Reading the interface between a nanobody and an anti-sigma factor antagonist

Our target is a bacterial anti-sigma factor antagonist: MEGASVNFEIADHEIDDVTHVIELAGEVDLYTAPEFKDRLVALIDQGKRRLVVDLSRTTFIDSTTLGVLVGGVKRLRPLGGALALVCSDANILKIFEITGLDRVFPIYRTRAEALAAVAETAS

Our starting binder is a nanobody of 117 residues: EVQLVESGGGLVQPGRSLTLSCAASGSSFSLDVDGWYRQAPGKQRELVAAINSRRAYYADSVKGRFTISRDNAKNSIYLQMNSLRPEDTALYYCARLSAGEGLEEYWGQGTQVTVSS

Predicted complex (target, then binder):
Amino acid sequence: MEGASVNFEIADHEIDDVTHVIELAGEVDLYTAPEFKDRLVALIDQGKRRLVVDLSRTTFIDSTTLGVLVGGVKRLRPLGGALALVCSDANILKIFEITGLDRVFPIYRTRAEALAAVAETAS
Amino acid sequence: EVQLVESGGGLVQPGRSLTLSCAASGSSFSLDVDGWYRQAPGKQRELVAAINSRRAYYADSVKGRFTISRDNAKNSIYLQMNSLRPEDTALYYCARLSAGEGLEEYWGQGTQVTVSS
């Protein structure tokens, strides 16, 4: 089946010097996860410590995407940082629950909730 | 917990075909990514092909010659290798990046493929 799926897109918004939102759209999987990883690592290297990854426009993820997210948490933890997800898709949320990864990532239904949560991880 | 066992390797002539099989045991998830990797002597392990529930990826060096497939009912992953070349000679590993159990990587012990006249 060709063609009508949302193309993979990655966009990002600076909120402040240490806080950034990364938006993902389309299929984030073995083909596209490397680009997502590169952007996430670059933001952390630039000094971002409070990251929100917004999956609201994501149509598919796989374990390579989950690997990038776990790697992000592991990179941020020794820096005192935090990573939160935005996701409202019930199928994706159920998989996080079954795998136990919902205990690795705080997951919120809205960007505003996720931004509030990561703001509380630093004094 | 996942265990992976490869089979189907061997000595073949250039231009011939070979099918590798990987039998998985244990849990599988819809988000799992399975792959075949290879390591030639003196080289780093490289990704050959990978597959998720939607699509398959191939390294440029094998595109058009190799096909990965997955049979979820048998919990098995296959690599059909056509038009084999001497440079395909390597130890081939099956791997699963599991979406369960803390996102673990599982690897088989490998099966040798030797392409030689």
């Amino acid at each position: 089946m060709e063609g009508a799926s949302v193309n993979f897109e990655i966009a990002d918004h600076e909120i402040d010097d240490v806080t950034h939102v990364i938006e993902l759209a389309g299929e984030v999987d073995l083909y596209t996860a490397p680009e997502f990883k590169d952007r996430l690592v670059a933001l952390i290297d630039q000094g971002k410590r409070r990251l929100v990854v917004d999956l609201s426009r994501t149509t598919f993820i796989d374990s390579t995407t989950l690997g990038v997210l776990v790697g992000g948490v592991k990179r941020l933890r020794p820096l005192g940082g935090a990573l939160a997800l935005v996701c409202s898709d019930a199928n994706i949320l159920k998989i996080f629950e079954i795998t136990g990864l919902d205990r690795v990532f705080p997951i919120y239904r809205t960007r505003a909730e996720a931004l509030a949560a990561v703001a509380e991880t630093a004094s | 917990e996942v265990q992976l066992v490869e089979s189907g390797g061997g000595l073949v002539q250039p231009g011939r075909s070979l099918t590798l099989s990987c039998a998985a045991s244990g849990s599988s998830f819809s988000l799992d990514v399975d792959g075949w990797y290879r390591q030639a002597p003196g080289k780093q392990r490289e990704l050959v092909a990978a597959i998720n529930s939607r699509r398959a990826y191939y390294a440029d060096s094998v595109k058009g010659r190799f096909t990965i497939s997955r049979d979820n009912a048998k919990n098995s992953i296959y690599l059909q290798m056509n038009s084999l070349r001497p440079e395909d000679t390597a130890l081939y590993y099956c791997a699963r990046l599991s979406a369960g159990e803390g996102l673990e990587e599982y690897w088989g012990q490998g099966t040798q493929v030797t392409v030689s006249s």

Numbering runs sequentially along each chain and follows no antibody scheme. The site on the target includes a loop bearing acidic E27 and D29 beside L30 and Y31, a stretch from F60 to V70 that passes from loop into helix, and a helical patch around I95 and T99.

The nanobody's CDR2 faces the acidic loop, CDR1 lies against target residues I61 to T64, and CDR3 reaches along the helix from S63 to V70. Computation, rather than measurement, supplies every structure here and every judgment of whether binding rises, falls or holds. Each variant is built on and compared with the best design so far, the current lead.

We begin with G100Y in CDR3, where the glycine only grazes target T99. Introduced into the current lead, it produces no net change in predicted binding. The tyrosine finds no lasting partner, so its ring probably adds little to the interface.

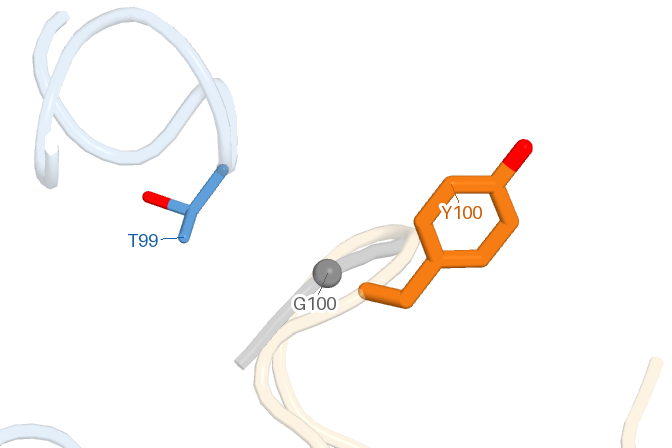
G100Y near target T99, with the old side chain in gray, the new one in orange and target residues in blue. Throughout, dashed lines are the polar contacts of just the one model drawn; the description keeps to bonds found in a majority of the models.

G102L replaces another CDR3 glycine that brushes target T99. With it, the nanobody is predicted to bind neither more tightly nor more weakly. The leucine rests against target L101, but this hydrophobic contact brings no evident benefit.

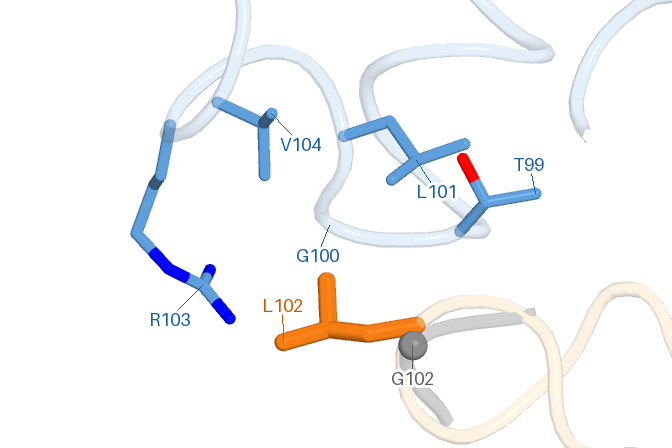
G102L with target T99, G100, L101, R103 and V104.

In CDR1, V33 nestles against target L30, D62 and T64, and its backbone hydrogen-bonds to S63. For V33L, the prediction is reduced binding. The leucine cannot be placed reliably, so we can only suspect that a longer side chain fits poorly here.

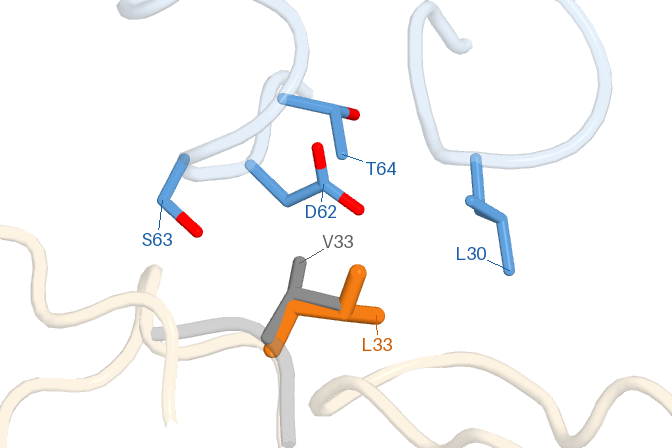
V33L with target L30, D62, S63 and T64.

L97N changes a CDR3 leucine that lies against target S63 and T64 and makes a backbone hydrogen bond to S63. The replacement leaves predicted binding about where it was. The packing disappears, as does that of binder L103 on target S63, but the backbone bond survives and may be the more useful contact.

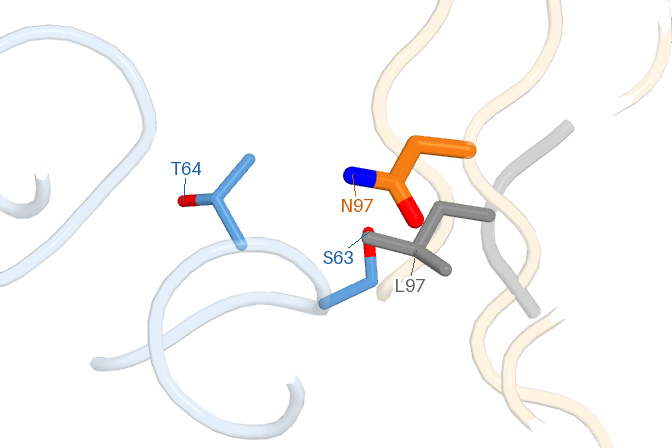
L97N with target S63 and T64.

In CDR2, A56 hydrogen-bonds through its backbone to target Y31. Once A56T is introduced, the modelled affinity is much the same. Threonine keeps that bond, as we might expect when the main chain does the work.

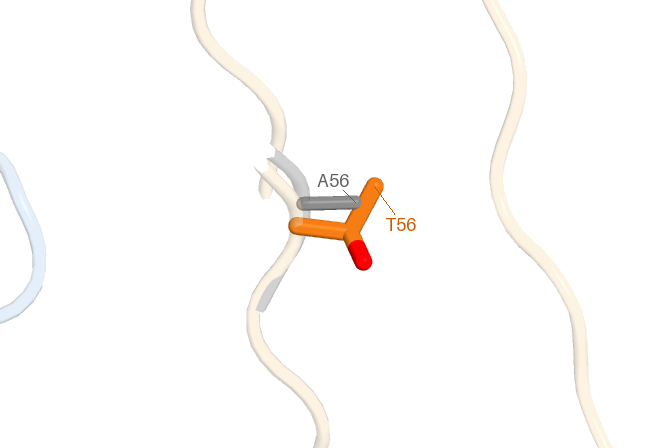
A56T, with no target residue near enough to be drawn.

Its neighbor R55 forms salt bridges with target E27 and D29 and leans on Y31. For R55S, the call is a large drop in predicted binding. No dependable pose emerges, but a short, neutral serine presumably cannot stand in for a long, positive side chain facing acids.

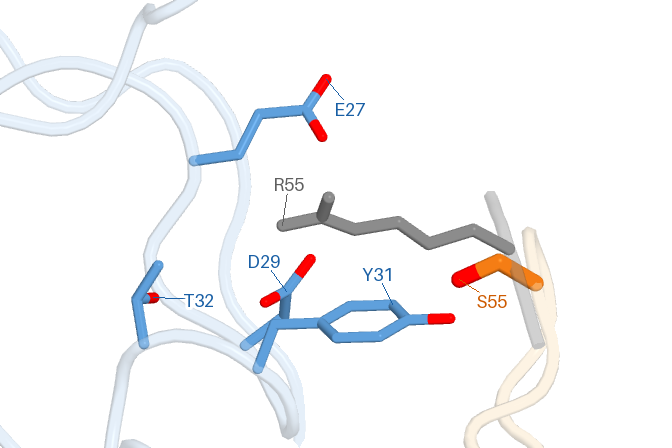
R55S with target E27, D29, Y31 and T32.

Y57K replaces a CDR2 tyrosine that rests on target L30 and Y31. It produces a gain in predicted binding, and this variant becomes the current lead. Lysine keeps both contacts, probably through its hydrocarbon stem. Over in CDR3, binder E101 gains a backbone hydrogen bond with target T99 and a salt bridge with target R103, while binder L103 leaves target S63. The benefit may therefore be indirect.

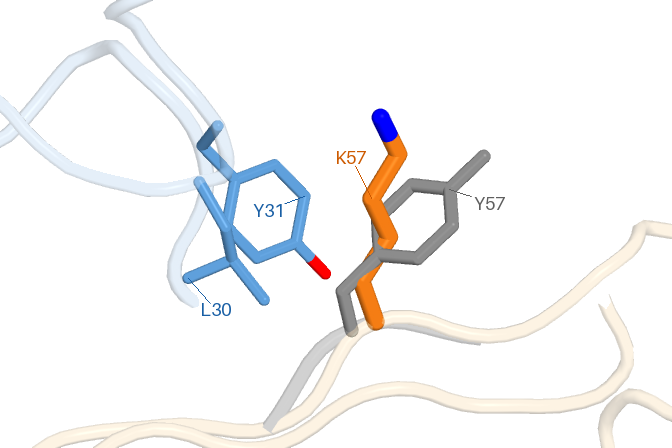
Y57K with target L30 and Y31.

With K57 carried forward, L97I revisits the CDR3 leucine that touches target S63 and T64. The nanobody becomes a weaker binder in the prediction. Isoleucine holds S63 but loses T64, binder E101 loses its bond to target T99, and packing shifts around target F60 and D62. Asparagine gave up T64 without penalty in the earlier lead, so these wider shifts seem the likelier cause.

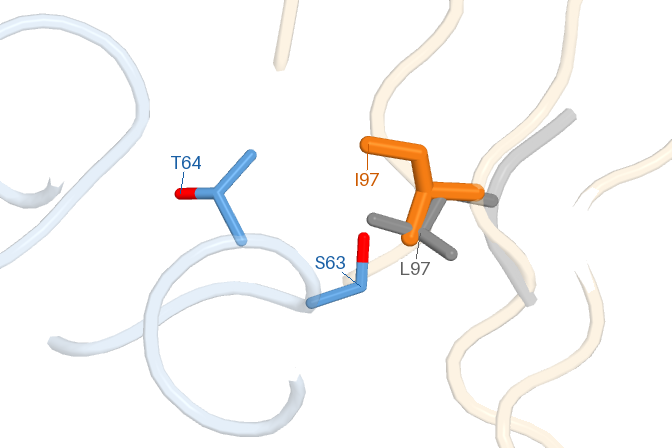
L97I with target S63 and T64.

Now consider D32L in CDR1, where the aspartate hardly meets target S63. The prediction is sharply reduced binding. Leucine is just as peripheral, yet binder N52 loses target F60, and binder E101 loses target T99 and R103. The local contacts do not explain this, though the aspartate may help organize the binding loops.

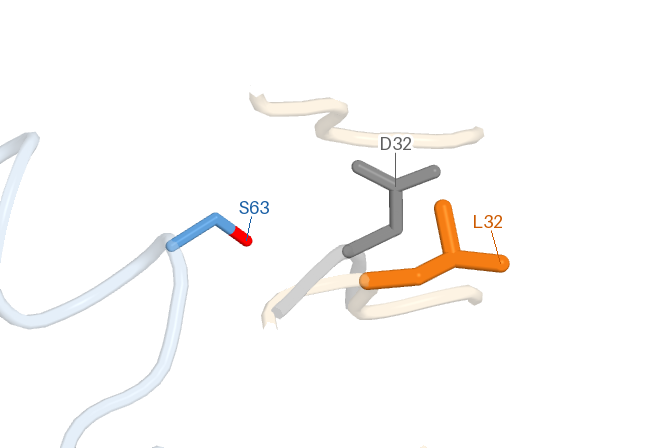
D32L with target S63.

In the current lead, R55 pairs with target D29, lies against Y31 and hydrogen-bonds to the backbone of G3. Introducing R55L produces a loss in predicted binding. Leucine contacts target L30 and Y31, but the polar links vanish, along with the hydrogen bond from binder N52 to target D29. Packing apparently cannot repay that loss.

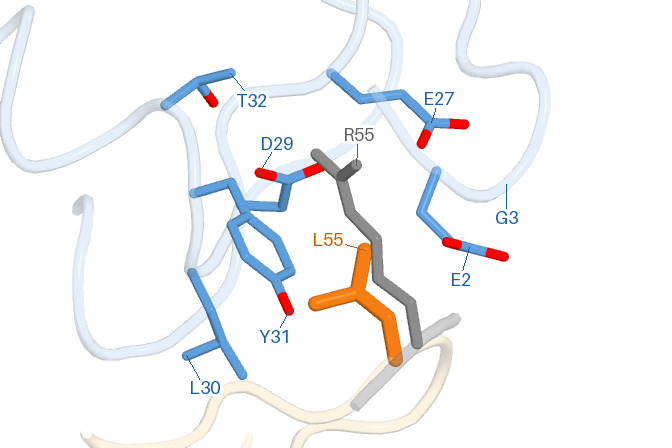
R55L with target residues including G3, E27, D29, L30 and Y31.

E101W replaces the CDR3 glutamate that bonds to the backbone of target T99 and pairs with target R103. The resulting nanobody is predicted to be neither tighter nor weaker. Tryptophan settles against target G100 and R103, plausibly trading polar contacts for packing of similar worth.

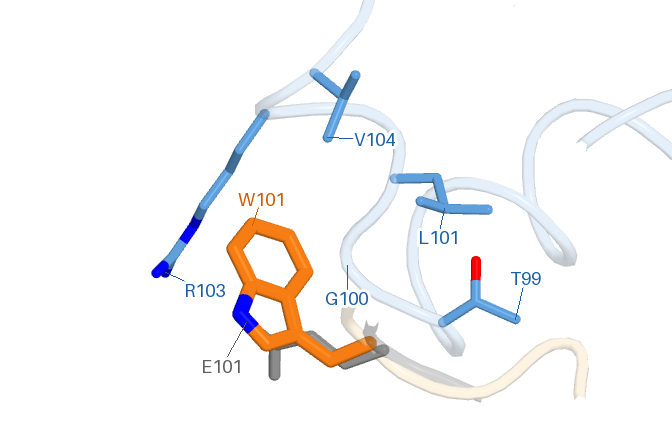
E101W with target T99, G100, L101, R103 and V104.

R55Y puts an aromatic ring in place of the CDR2 arginine that engages target G3, D29 and Y31. Here the computed result is much weaker binding. Tyrosine hydrogen-bonds to target E27 and touches D29 and Y31, but the salt bridge is gone and binder N52 again loses its bond to D29. Size and a hydroxyl seem no substitute for charge.

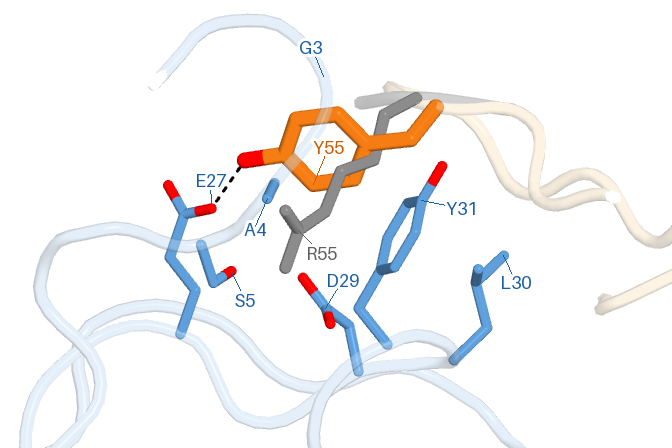
R55Y with target residues including G3, E27, D29 and Y31.

R55G removes that same side chain from its place among target G3, D29 and Y31. It produces a large loss in predicted binding. Glycine only skims target L30 and Y31, and binder L31, N52 and E101 lose contacts with target I61, D29 and T99, respectively. The arginine probably helps seat the wider interface.

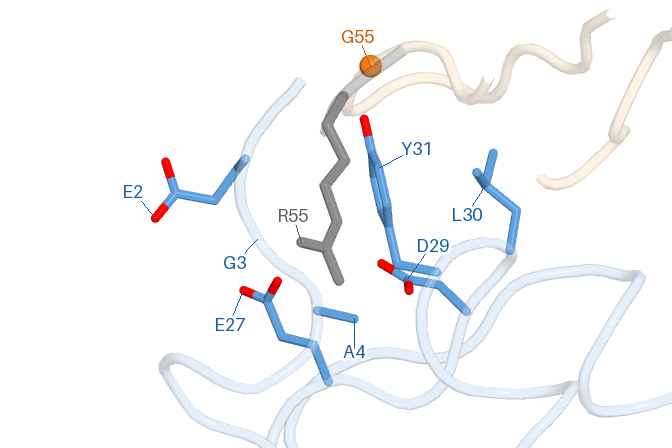
R55G with target residues including G3, D29, L30 and Y31.

V33Q changes the CDR1 valine, now resting on target D62 and T64 with its backbone bonded to S63. The nanobody is predicted to become a far weaker binder. Glutamine keeps the backbone bond and adds a hydrogen bond to T64, but the valine's packing is lost, and other binder residues lose contacts with target I61, T64 and T99. Together with V33L, this suggests a space suited to a compact side chain.

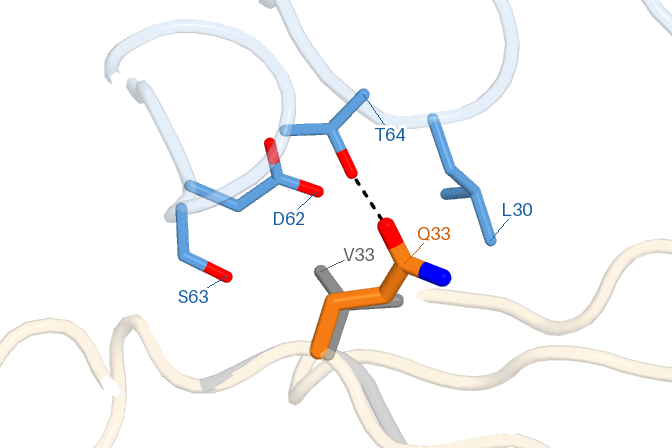
V33Q with target L30, D62, S63 and T64.

E104K reverses the charge of a CDR3 residue that has no stable contact with the target. The prediction is enhanced binding, and this variant becomes the current lead. Lysine has no stable partner either. Binder L103 regains target S63, while binder E101 loses its salt bridge with target R103. These contacts offer no clear explanation, though added positive charge may suit a target that is acidic overall.

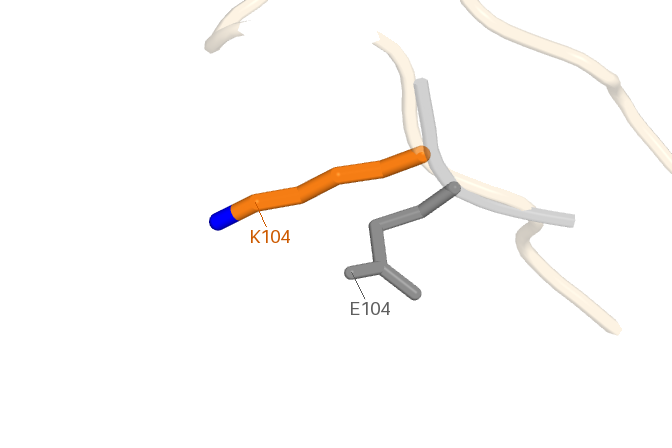
E104K, with no target residue near enough to be drawn.

With K57 and K104 in place, we return to G102L, where the glycine now shares a backbone hydrogen bond with target T99. The replacement produces no net change in predicted binding. That bond gives way to packing against target G100 and L101, and binder L103 picks up target G67, in what looks like an even exchange.

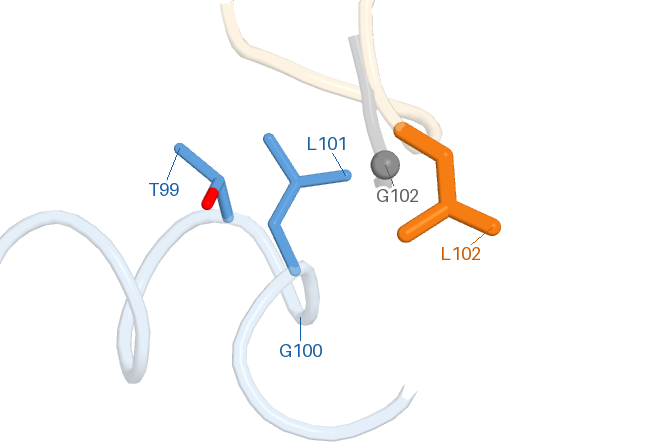
G102L with target T99, G100 and L101.

A50G trims a CDR2 alanine at the edge of target L30. Once it is introduced, expected binding is about the same. Glycine remains marginal, suggesting that the methyl group matters little, although binder V33 now reaches target L30 and binder K57 hydrogen-bonds to that residue's backbone.

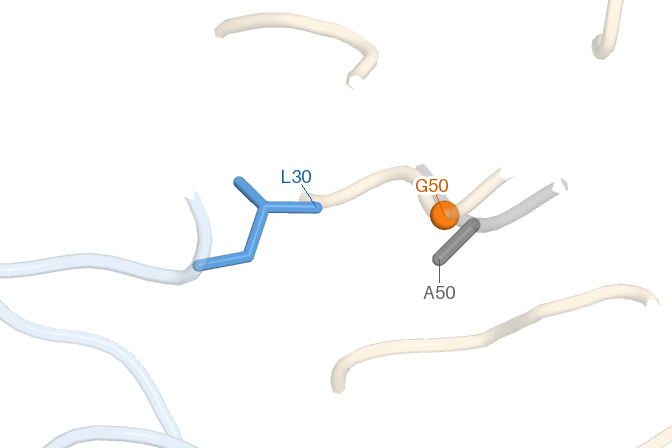
A50G with target L30.

A99N enlarges a CDR3 alanine lying lightly among target S63, L66, T99 and L101. The prediction is a steep fall in binding. Asparagine presses against T99, and binder V33 loses its backbone bond to target S63. A larger, polar group may wedge the surfaces apart.

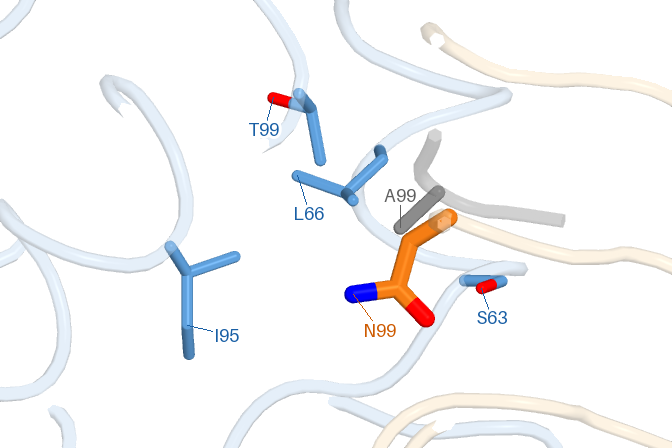
A99N with target S63, L66, I95 and T99.

The best design overall carries Y57K and E104K, has a confidently modelled interface, and is predicted to bind far better than the start: EVQLVESGGGLVQPGRSLTLSCAASGSSFSLDVDGWYRQAPGKQRELVAAINSRRAKYADSVKGRFTISRDNAKNSIYLQMNSLRPEDTALYYCARLSAGEGLKEYWGQGTQVTVSS

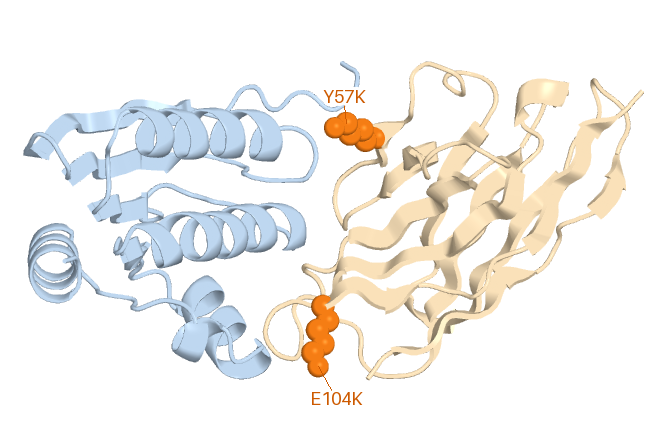
The whole final complex, with the target in pale blue, the binder in pale orange, and the Y57K and E104K side chains as orange spheres.

So what does this target want? At its acidic loop, the predictions favor arginine at binder position 55, paired with target D29. Binder N52 and R54 add polar contacts nearby, though neither is varied here. Around target S63, they favor a compact valine at binder position 33, within a set of backbone hydrogen bonds from binder L31, V33 and L97. They also prefer lysine at binder positions 57 and 104, and keeping binder D32 and the small A99 despite their faint contacts.

The predictions argue against neutral residues at binder position 55, longer side chains at 33 or 99, leucine at 32 and isoleucine at 97. At binder positions 100 to 102, where the backbone already meets target T99, bulky hydrophobic side chains bring no predicted gain.